# Antibody Fv design against a DUF4426 domain-containing protein

Target, a DUF4426 domain-containing protein from Betaproteobacteria: MPRLISRSLALLALFALATSAPAAGNLAPQTSSQSSVTVKVTPQSLAGAEWAFELVFDTHTQDLKDEPLNSAVLVVDGGAPSAATDWKGDAPGGHHRKGVLRFKAPPGSAANVELRLKRPAESAPRVFRWQLR

Starting Fv, numbered sequentially along each chain: VH: EVQLQESGAELMKPGASVKISCKATGYDYTDLSIEWIKQRPGHSLEWIGEIITFANIIYYNEKVKGKVTFTADASSNTAYMQLSSLTSEDSAVYYCARTYRGRVYWGQGTTLTVSS VL: DIELTQSPATLSVTPGDSVSLSCRASQSVGNLVHWYQQKSHESPRLLIKYASTLESGIPSRFSGSGSGTDFTLSINSVETEDFGVYFCQQSQDFPPTFGGGTKLDIK

A model of the two together, with the target as the first chain:
Amino acid sequence: MPRLISRSLALLALFALATSAPAAGNLAPQTSSQSSVTVKVTPQSLAGAEWAFELVFDTHTQDLKDEPLNSAVLVVDGGAPSAATDWKGDAPGGHHRKGVLRFKAPPGSAANVELRLKRPAESAPRVFRWQLR
Amino acid sequence: EVQLQESGAELMKPGASVKISCKATGYDYTDLSIEWIKQRPGHSLEWIGEIITFANIIYYNEKVKGKVTFTADASSNTAYMQLSSLTSEDSAVYYCARTYRGRVYWGQGTTLTVSS
Amino acid sequence: DIELTQSPATLSVTPGDSVSLSCRASQSVGNLVHWYQQKSHESPRLLIKYASTLESGIPSRFSGSGSGTDFTLSINSVETEDFGVYFCQQSQDFPPTFGGGTKLDIK
């Protein structure tokens, strides 16, 4: 598993001085379509003590049995993976599932955020990335 | 300080199985995640996979499916890698590695020699 | 899998020389390339992360550059402790992969 390691906080200070509003793409939904299953992940809140991500699973052909609480990890700035703390969403099954996955916010500033989701029967995790600076 | 201590060198026969251990010590061991890396003599590093113990998640490189099994013992903060059906291609140094607070820590390596 | 090609395979230098080591990816990896040093009989050590960010505790004579497919590790004024093998690694896709290495030898 690759590790993402954070850039200098000095770059974050320069970014703040640029006065640009965060680009829509910095927290834009990220989508992964493979194996006839589309997963869309949208950060809901990346501030405060808890971070929240909305997950939407769609398929025409499969029965969606994912358990996101036990199959997702968060990696921030190439740090160690951390487990999800909560999942509130649709029960396993069906062709469309939606919910919110929560993580404890990492200490310090965050620049690079990576969510990994291991779907049943997929050998590689699906990876969703955002740059917050 | 995080330290990773691997089990000692192994001399094995073809067809046997071996289990290499990686014991992590440090202040915050409840979040143990361990990557395993293979290095054959004169070759580059090859990522084998990762075990994320606290989430019960394991990733394997597809090239090693069926060869390698990861386990862990939370009470001893130890990860294990078992290699089965050993061949000479399995002769290598095996490293465990862990990222903690943005730094990557490596075990000392376990030399496995498979001799016919 | 993403392949990383390092060149040269071996580089012989005198302490004090400045050198550049190349890593080329088979497809774009953005800035998700990291550089490791491995001395004889030792475990690898991380030097550079995200193509250009120096790891804490690594001497400032090391630097990295590049994005996309072409990456460079530079060492200004090589010291005797710098001899060993240098690997690049990509973290864009699973599985992560390493280059074949560049051996830095004393002339």
């Amino acid at each position: 598993m690759p590790r993402l390691i954070s850039r200098s906080l000095a770059l974050l200070a320069l970014f703040a001085l640029a006065t640009s509003a965060p680009a829509a793409g910095n927290l834009a939904p990220q989508t992964s379509s493979q194996s006839s299953v589309t997963v869309k992940v949208t950060p809901q809140s990346l501030a405060g003590a808890e971070w929240a991500f909305e997950l939407v699973f769609d398929t025409h052909t499969q029965d969606l049995k994912d358990e996101p609480l036990n199959s997702a990890v968060l990696v921030v700035d190439g740090g160690a993976p951390s487990a999800a703390t909560d999942w509130k969403g649709d029960a396993p099954g069906g062709h469309h599932r939606k919910g919110v996955l929560r993580f404890k916010a990492p200490p310090g500033s965050a620049a690079n955020v990576e969510l990994r989701l291991k779907r049943p029967a997929e050998s590689a995790p699906r990876v969703f990335r955002w740059q917050l600076r | 300080e995080v330290q990773l201590q691997e089990s000692g060198a192994e001399l094995m026969k073809p067809g046997a199985s071996v289990k290499i251990s990686c014991k992590a010590t440090g202040y915050d061991y409840t979040d143990l995640s361990i990557e395993w890396i293979k290095q054959r003599p004169g070759h580059s590093l090859e990522w084998i996979g990762e075990i994320i113990t606290f989430a019960n998640i394991i990733y394997y490189n597809e090239k090693v499916k069926g060869k390698v099994t990861f386990t862990a013992d939370a009470s001893s903060n130890t990860a294990y890698m078992q290699l089965s059906s050993l061949t000479s291609e399995d002769s290598a140094v095996y490293y465990c590695a862990r990222t903690y607070r943005g730094r990557v820590y490596w075990g000392q390596g376990t030399t496995l020699t498979v001799s016919s | 899998d993403i392949e990383l090609t390092q060149s040269p395979a071996t580089l012989s230098v005198t302490p004090g020389d400045s050198v550049s080591l190349s890593c080329r990816a088979s497809q774009s990896v953005g800035n998700l390339v990291h550089w490791y040093q491995q001395k004889s009989h030792e475990s690898p050590r991380l030097l550079i992360k995200y193509a250009s960010t120096l790891e804490s505790g690594i001497p400032s004579r090391f630097s990295g550059s590049g994005s996309g497919t072409d990456f460079t590790l530079s060492i200004n004024s090589v010291e005797t402790e710098d001899f060993g093998v240098y690997f690049c690694q990509q973290s864009q896709d699973f599985p992560p992969t390493f280059g074949g290495g560049t051996k830095l030898d004393i002339k």

All structures and outcomes here were computed, and none was confirmed by experiment.

## Heavy CDR3 and the target's glycine loop

For heavy p.Thr99Trp, predicted binding moved downward from the starting design. Heavy Thr99 had rested against target Gly79. The tryptophan lay against target Gly78 instead and formed a main-chain hydrogen bond with target Ala80, while the Fv shifted on the target. The indole was probably too bulky to sit beside this loop without displacing the binder.

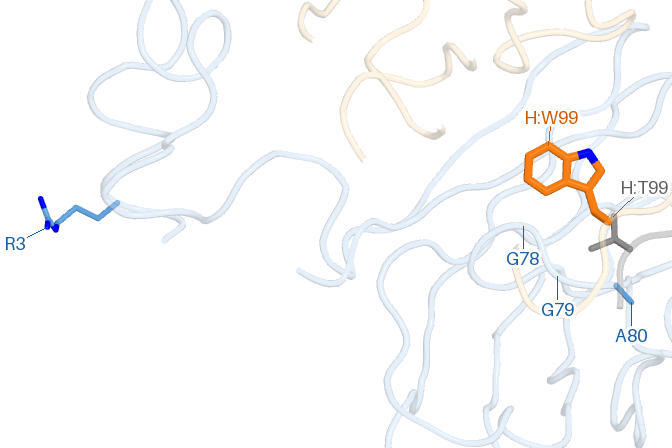
Heavy p.Thr99Trp near target Arg3, Gly78, Gly79 and Ala80, with the old side chain in gray, the new one in orange and target residues in blue. Each close-up shows one of several predicted models, with close polar atoms joined by dashes; the text follows the consensus of the predictions, so the two can differ.

## Around target Arg116

Introduced into the starting design, light p.Phe94Arg greatly loosened predicted binding. Light Phe94, in CDR3, had covered target Arg116, Pro125 and Val127. With arginine there, the Fv could not be placed reliably. A likely reason was that the change removed a ring suited to proline and valine and brought a positive charge up to another arginine.

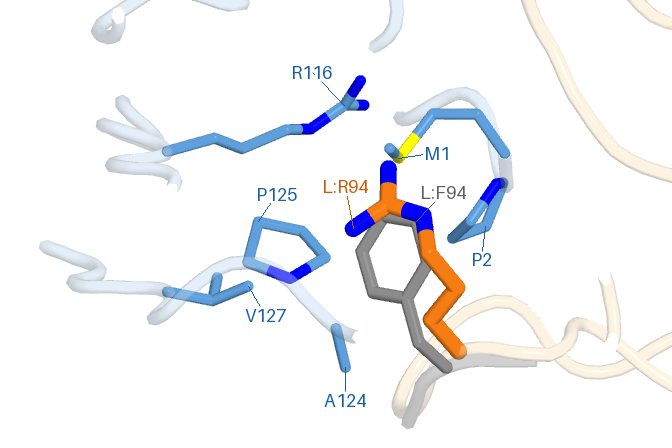
Light p.Phe94Arg laid onto the earlier pose, near target Arg116, Ala124, Pro125 and Val127.

Heavy p.Glu50Phe was expected to lower affinity sharply. Heavy Glu50, in CDR2, had formed salt bridges with target Arg3 and Arg116, and the variant gave no dependable binding arrangement. Phenylalanine cannot balance either charge, which suggested that the acid mattered here.

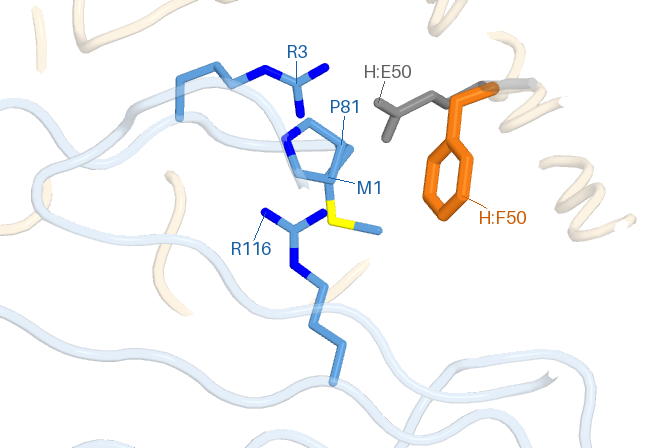
Heavy p.Glu50Phe laid onto the earlier pose, near target Met1, Arg3, Pro81 and Arg116.

## Light CDR1 and CDR3

In the predictions, the light p.Asn31His variant looked neither better nor worse than the starting design, and it was not kept. Light Asn31, in CDR1, had only grazed target Arg7. The histidine settled against target Gln131 in a shifted pose, but this new contact brought no net benefit.

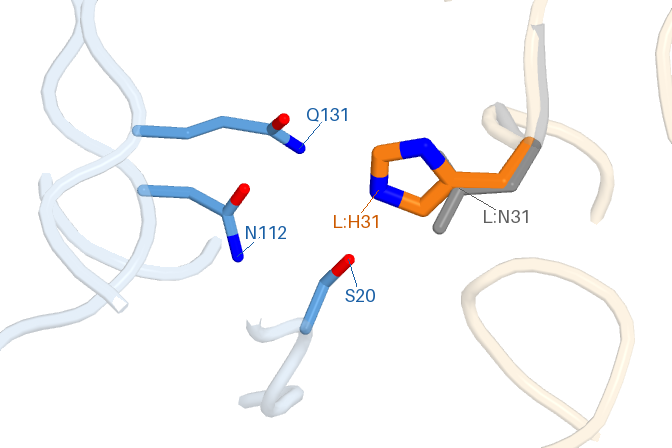
Light p.Asn31His near target Ser20, Asn112 and Gln131, with the old binder laid onto the new pose.

For light p.Gln90Arg, predicted binding fell steeply. Light Gln90 had no lasting contact with the target, so no direct interaction explained why the variant lacked a reliable pose. This glutamine commonly supports the shape of light CDR3 in antibodies, and a longer, charged side chain may have disturbed the loop.

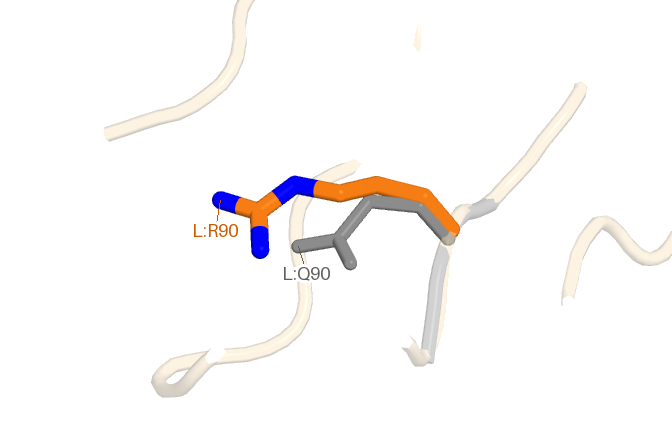
Light p.Gln90Arg laid onto the earlier pose, with no target residue close enough to be drawn.

## Heavy CDR2 and light CDR3

Placed in the starting design, heavy p.Tyr59Met greatly weakened modelled binding. Heavy Tyr59 had lain against target Lys118 and Pro125, whereas methionine held only the proline. The pose shifted, and although heavy Ile57 now touched target Lys118, the backbone of heavy Ile58 lost its hydrogen bond to that lysine. The broad, rigid ring probably organized this patch in a way that a flexible side chain could not.

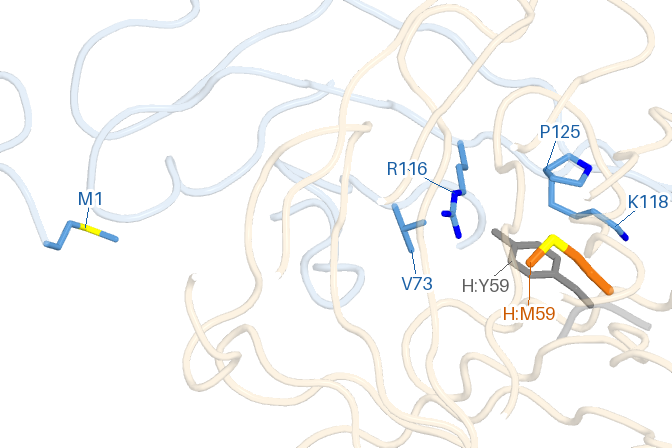
Heavy p.Tyr59Met near target Val73, Arg116, Lys118 and Pro125.

Light p.Ser91Leu was expected to raise affinity, and this variant became the best design so far. Both serine and leucine hydrogen-bonded to target Arg129 through the backbone, so the direct contacts did not explain the gain. The Fv did shift, and the larger, nonpolar side chain may have helped it sit more favorably.

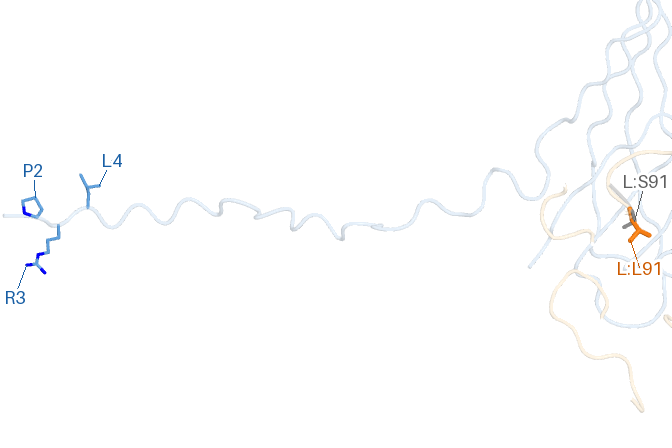
Light p.Ser91Leu near target Pro2, Arg3 and Leu4.

The variant combining heavy p.Ile52Leu and heavy p.Tyr59Val looked like a far worse predicted binder than the best design so far. Heavy Ile52 had touched target Val73 and Pro81, while heavy Tyr59 by now spanned target Arg116, Lys118 and Pro125. No trustworthy pose emerged with both replaced. Loss of the ring would fit the earlier methionine result, but its effect could not be separated from that of the differently branched leucine.

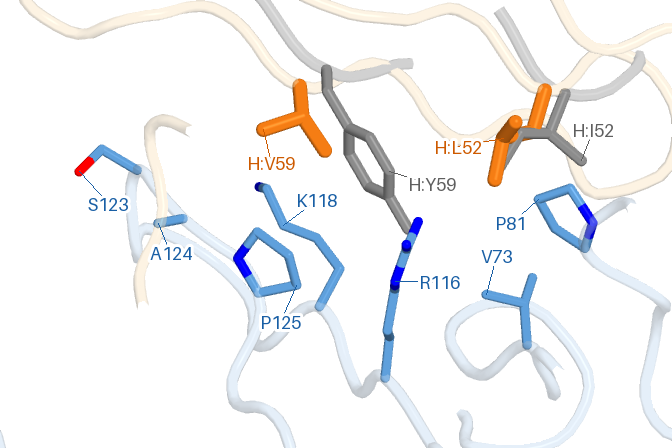
Heavy p.Ile52Leu and p.Tyr59Val near target Val73, Pro81, Arg116, Lys118 and Pro125.

## Around target Asp77, Asn112 and Arg129

For light p.Tyr50Val, computed binding dropped far below that of the best design so far. Light Tyr50, in CDR2, had leaned on target Asp77 and hydrogen-bonded to the backbone of target Gly78. Valine kept the first contact but lacked the reach and the hydroxyl for the second, which probably accounted for the drop. Gains elsewhere did not compensate: heavy Thr99 reached target Ala80, light Asn31 hydrogen-bonded to target Asn112, and light Leu32 touched that same asparagine.

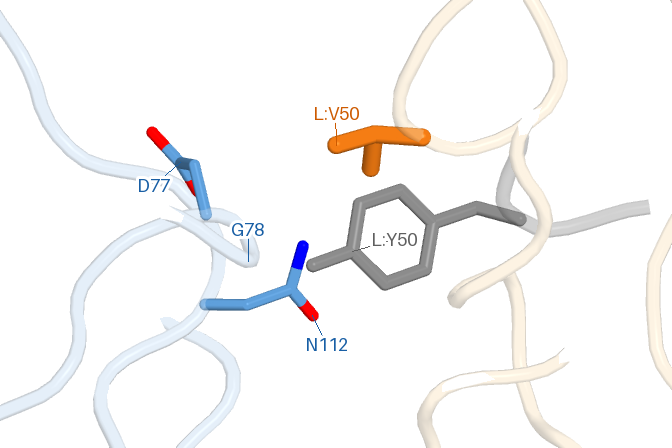
Light p.Tyr50Val near target Asp77, Gly78 and Asn112.

Built together into the best design so far, heavy p.Arg98Leu and light p.Leu32Val tightened predicted binding, and both were carried forward. Heavy position 98, in CDR3, made no persistent target contact before or after, and light position 32, in CDR1, stayed against target Arg129. Elsewhere, heavy Thr99 reached target Ala80, while target Asn112 gained a hydrogen bond from light Asn31 and a contact with light Tyr50.

The benefit may have been indirect, and neither change could be credited alone. The same heavy Thr99 and light Asn31 contacts had appeared with light p.Tyr50Val, so they did not guarantee an improvement.

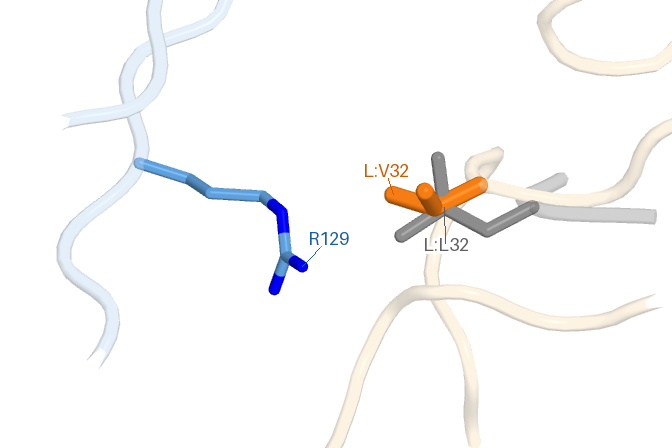
Light p.Leu32Val beside target Arg129.

## Heavy CDR2 and the target helix

Heavy p.Ala55Lys was expected to increase affinity, and it joined the best design so far. Alanine had only brushed target Asn70 and Val73. Lysine lay along target Asn70 in the helix and hydrogen-bonded to it, while neighboring heavy Phe54 gained a contact with target Val73. A long side chain with a polar tip apparently bridged a gap that a methyl group could not.

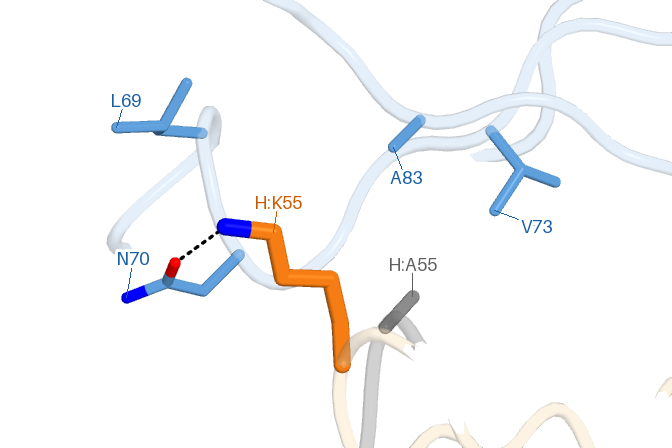
Heavy p.Ala55Lys near target Leu69, Asn70, Val73 and Ala83.

## The CDR3 loops and the interface margins

The variant with heavy p.Asp31Glu and light p.Pro96Arg looked like a worse predicted binder than the best design so far. Neither original residue had a stable target contact at this stage, and heavy Glu31, in CDR1, made none either. Light Arg96, in CDR3, formed a salt bridge with target Glu114 but also came close to target Arg116 and Arg129. Heavy Thr99 lost target Ala80, and light Asn31 lost its bond to target Asn112. Repulsion or the loss of proline's rigidity may have outweighed the salt bridge, although the two changes were not tested separately.

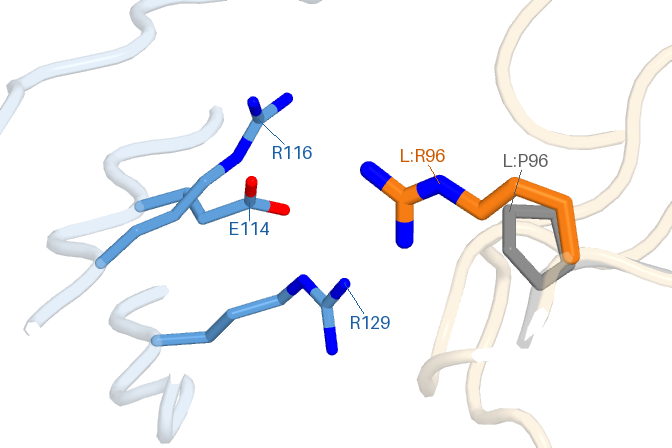
Light p.Pro96Arg near target Glu114, Arg116 and Arg129.

For heavy p.Tyr29Ser with heavy p.Thr99Ala, predicted binding stayed about level, and neither change was kept. Heavy position 29, in CDR1, did not engage the target consistently in either form. Heavy Ala99 retained target Gly79 and gave up target Ala80. Together with the tryptophan result, this suggested that the site tolerated trimming better than added bulk.

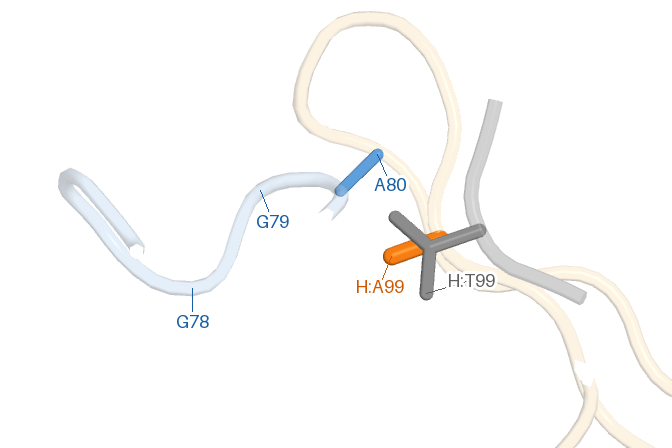
Heavy p.Thr99Ala near target Gly78, Gly79 and Ala80.

Added to the best design so far, light p.Glu55Leu roughly preserved modelled binding and was not retained. Neither side chain at this CDR2 position held a contact with the target, which probably explained why removing the charge mattered little.

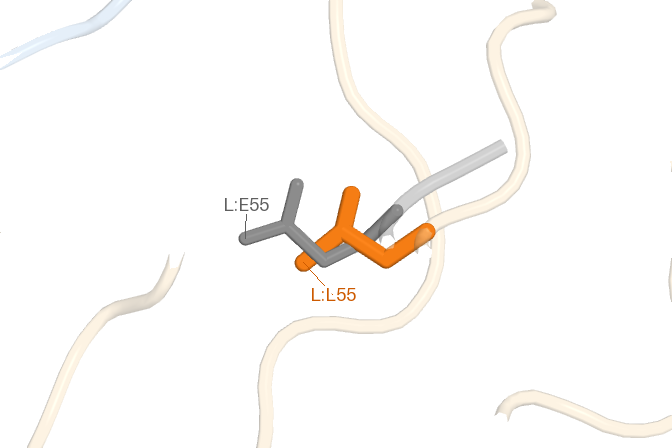
Light p.Glu55Leu, with no target residue near enough to be drawn.

## The whole interface

The best design overall carried light p.Ser91Leu, light p.Leu32Val, heavy p.Arg98Leu and heavy p.Ala55Lys. It was predicted to bind far better than the starting Fv, with a confidently modelled interface.

Final sequence: VH: EVQLQESGAELMKPGASVKISCKATGYDYTDLSIEWIKQRPGHSLEWIGEIITFKNIIYYNEKVKGKVTFTADASSNTAYMQLSSLTSEDSAVYYCALTYRGRVYWGQGTTLTVSS VL: DIELTQSPATLSVTPGDSVSLSCRASQSVGNVVHWYQQKSHESPRLLIKYASTLESGIPSRFSGSGSGTDFTLSINSVETEDFGVYFCQQLQDFPPTFGGGTKLDIK

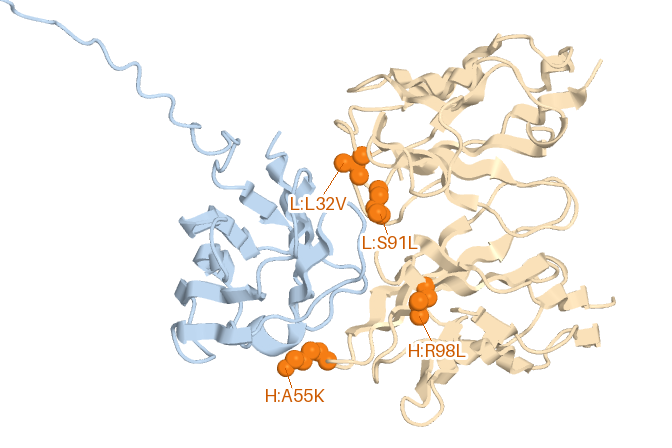
The final complex, with the target in pale blue, the binder in pale orange and the side chains that differ from the start as orange spheres.

The predictions favored aromatic residues at heavy 59, against target Arg116, Lys118 and Pro125, and at light 94, against target Arg116, Pro125 and Val127. They also favored an acid at heavy 50 to pair with target Arg116, a tyrosine at light 50 to bond with the backbone of target Gly78, and a long hydrogen-bond donor at heavy 55 to reach target Asn70. Nonpolar heavy Ile52 and Phe54 covered target Val73 and Pro81, though neither was tested alone. Light positions 91 and 92 held target Arg129 through their backbones, with leucine preferred over serine at 91.

The predictions argued against removing the rings at heavy 59, light 50 and light 94, adding bulk at heavy 99, or replacing light Gln90 with arginine. Positive charge near target Arg116 and Arg129 also appeared best avoided, even where it offered a new salt bridge.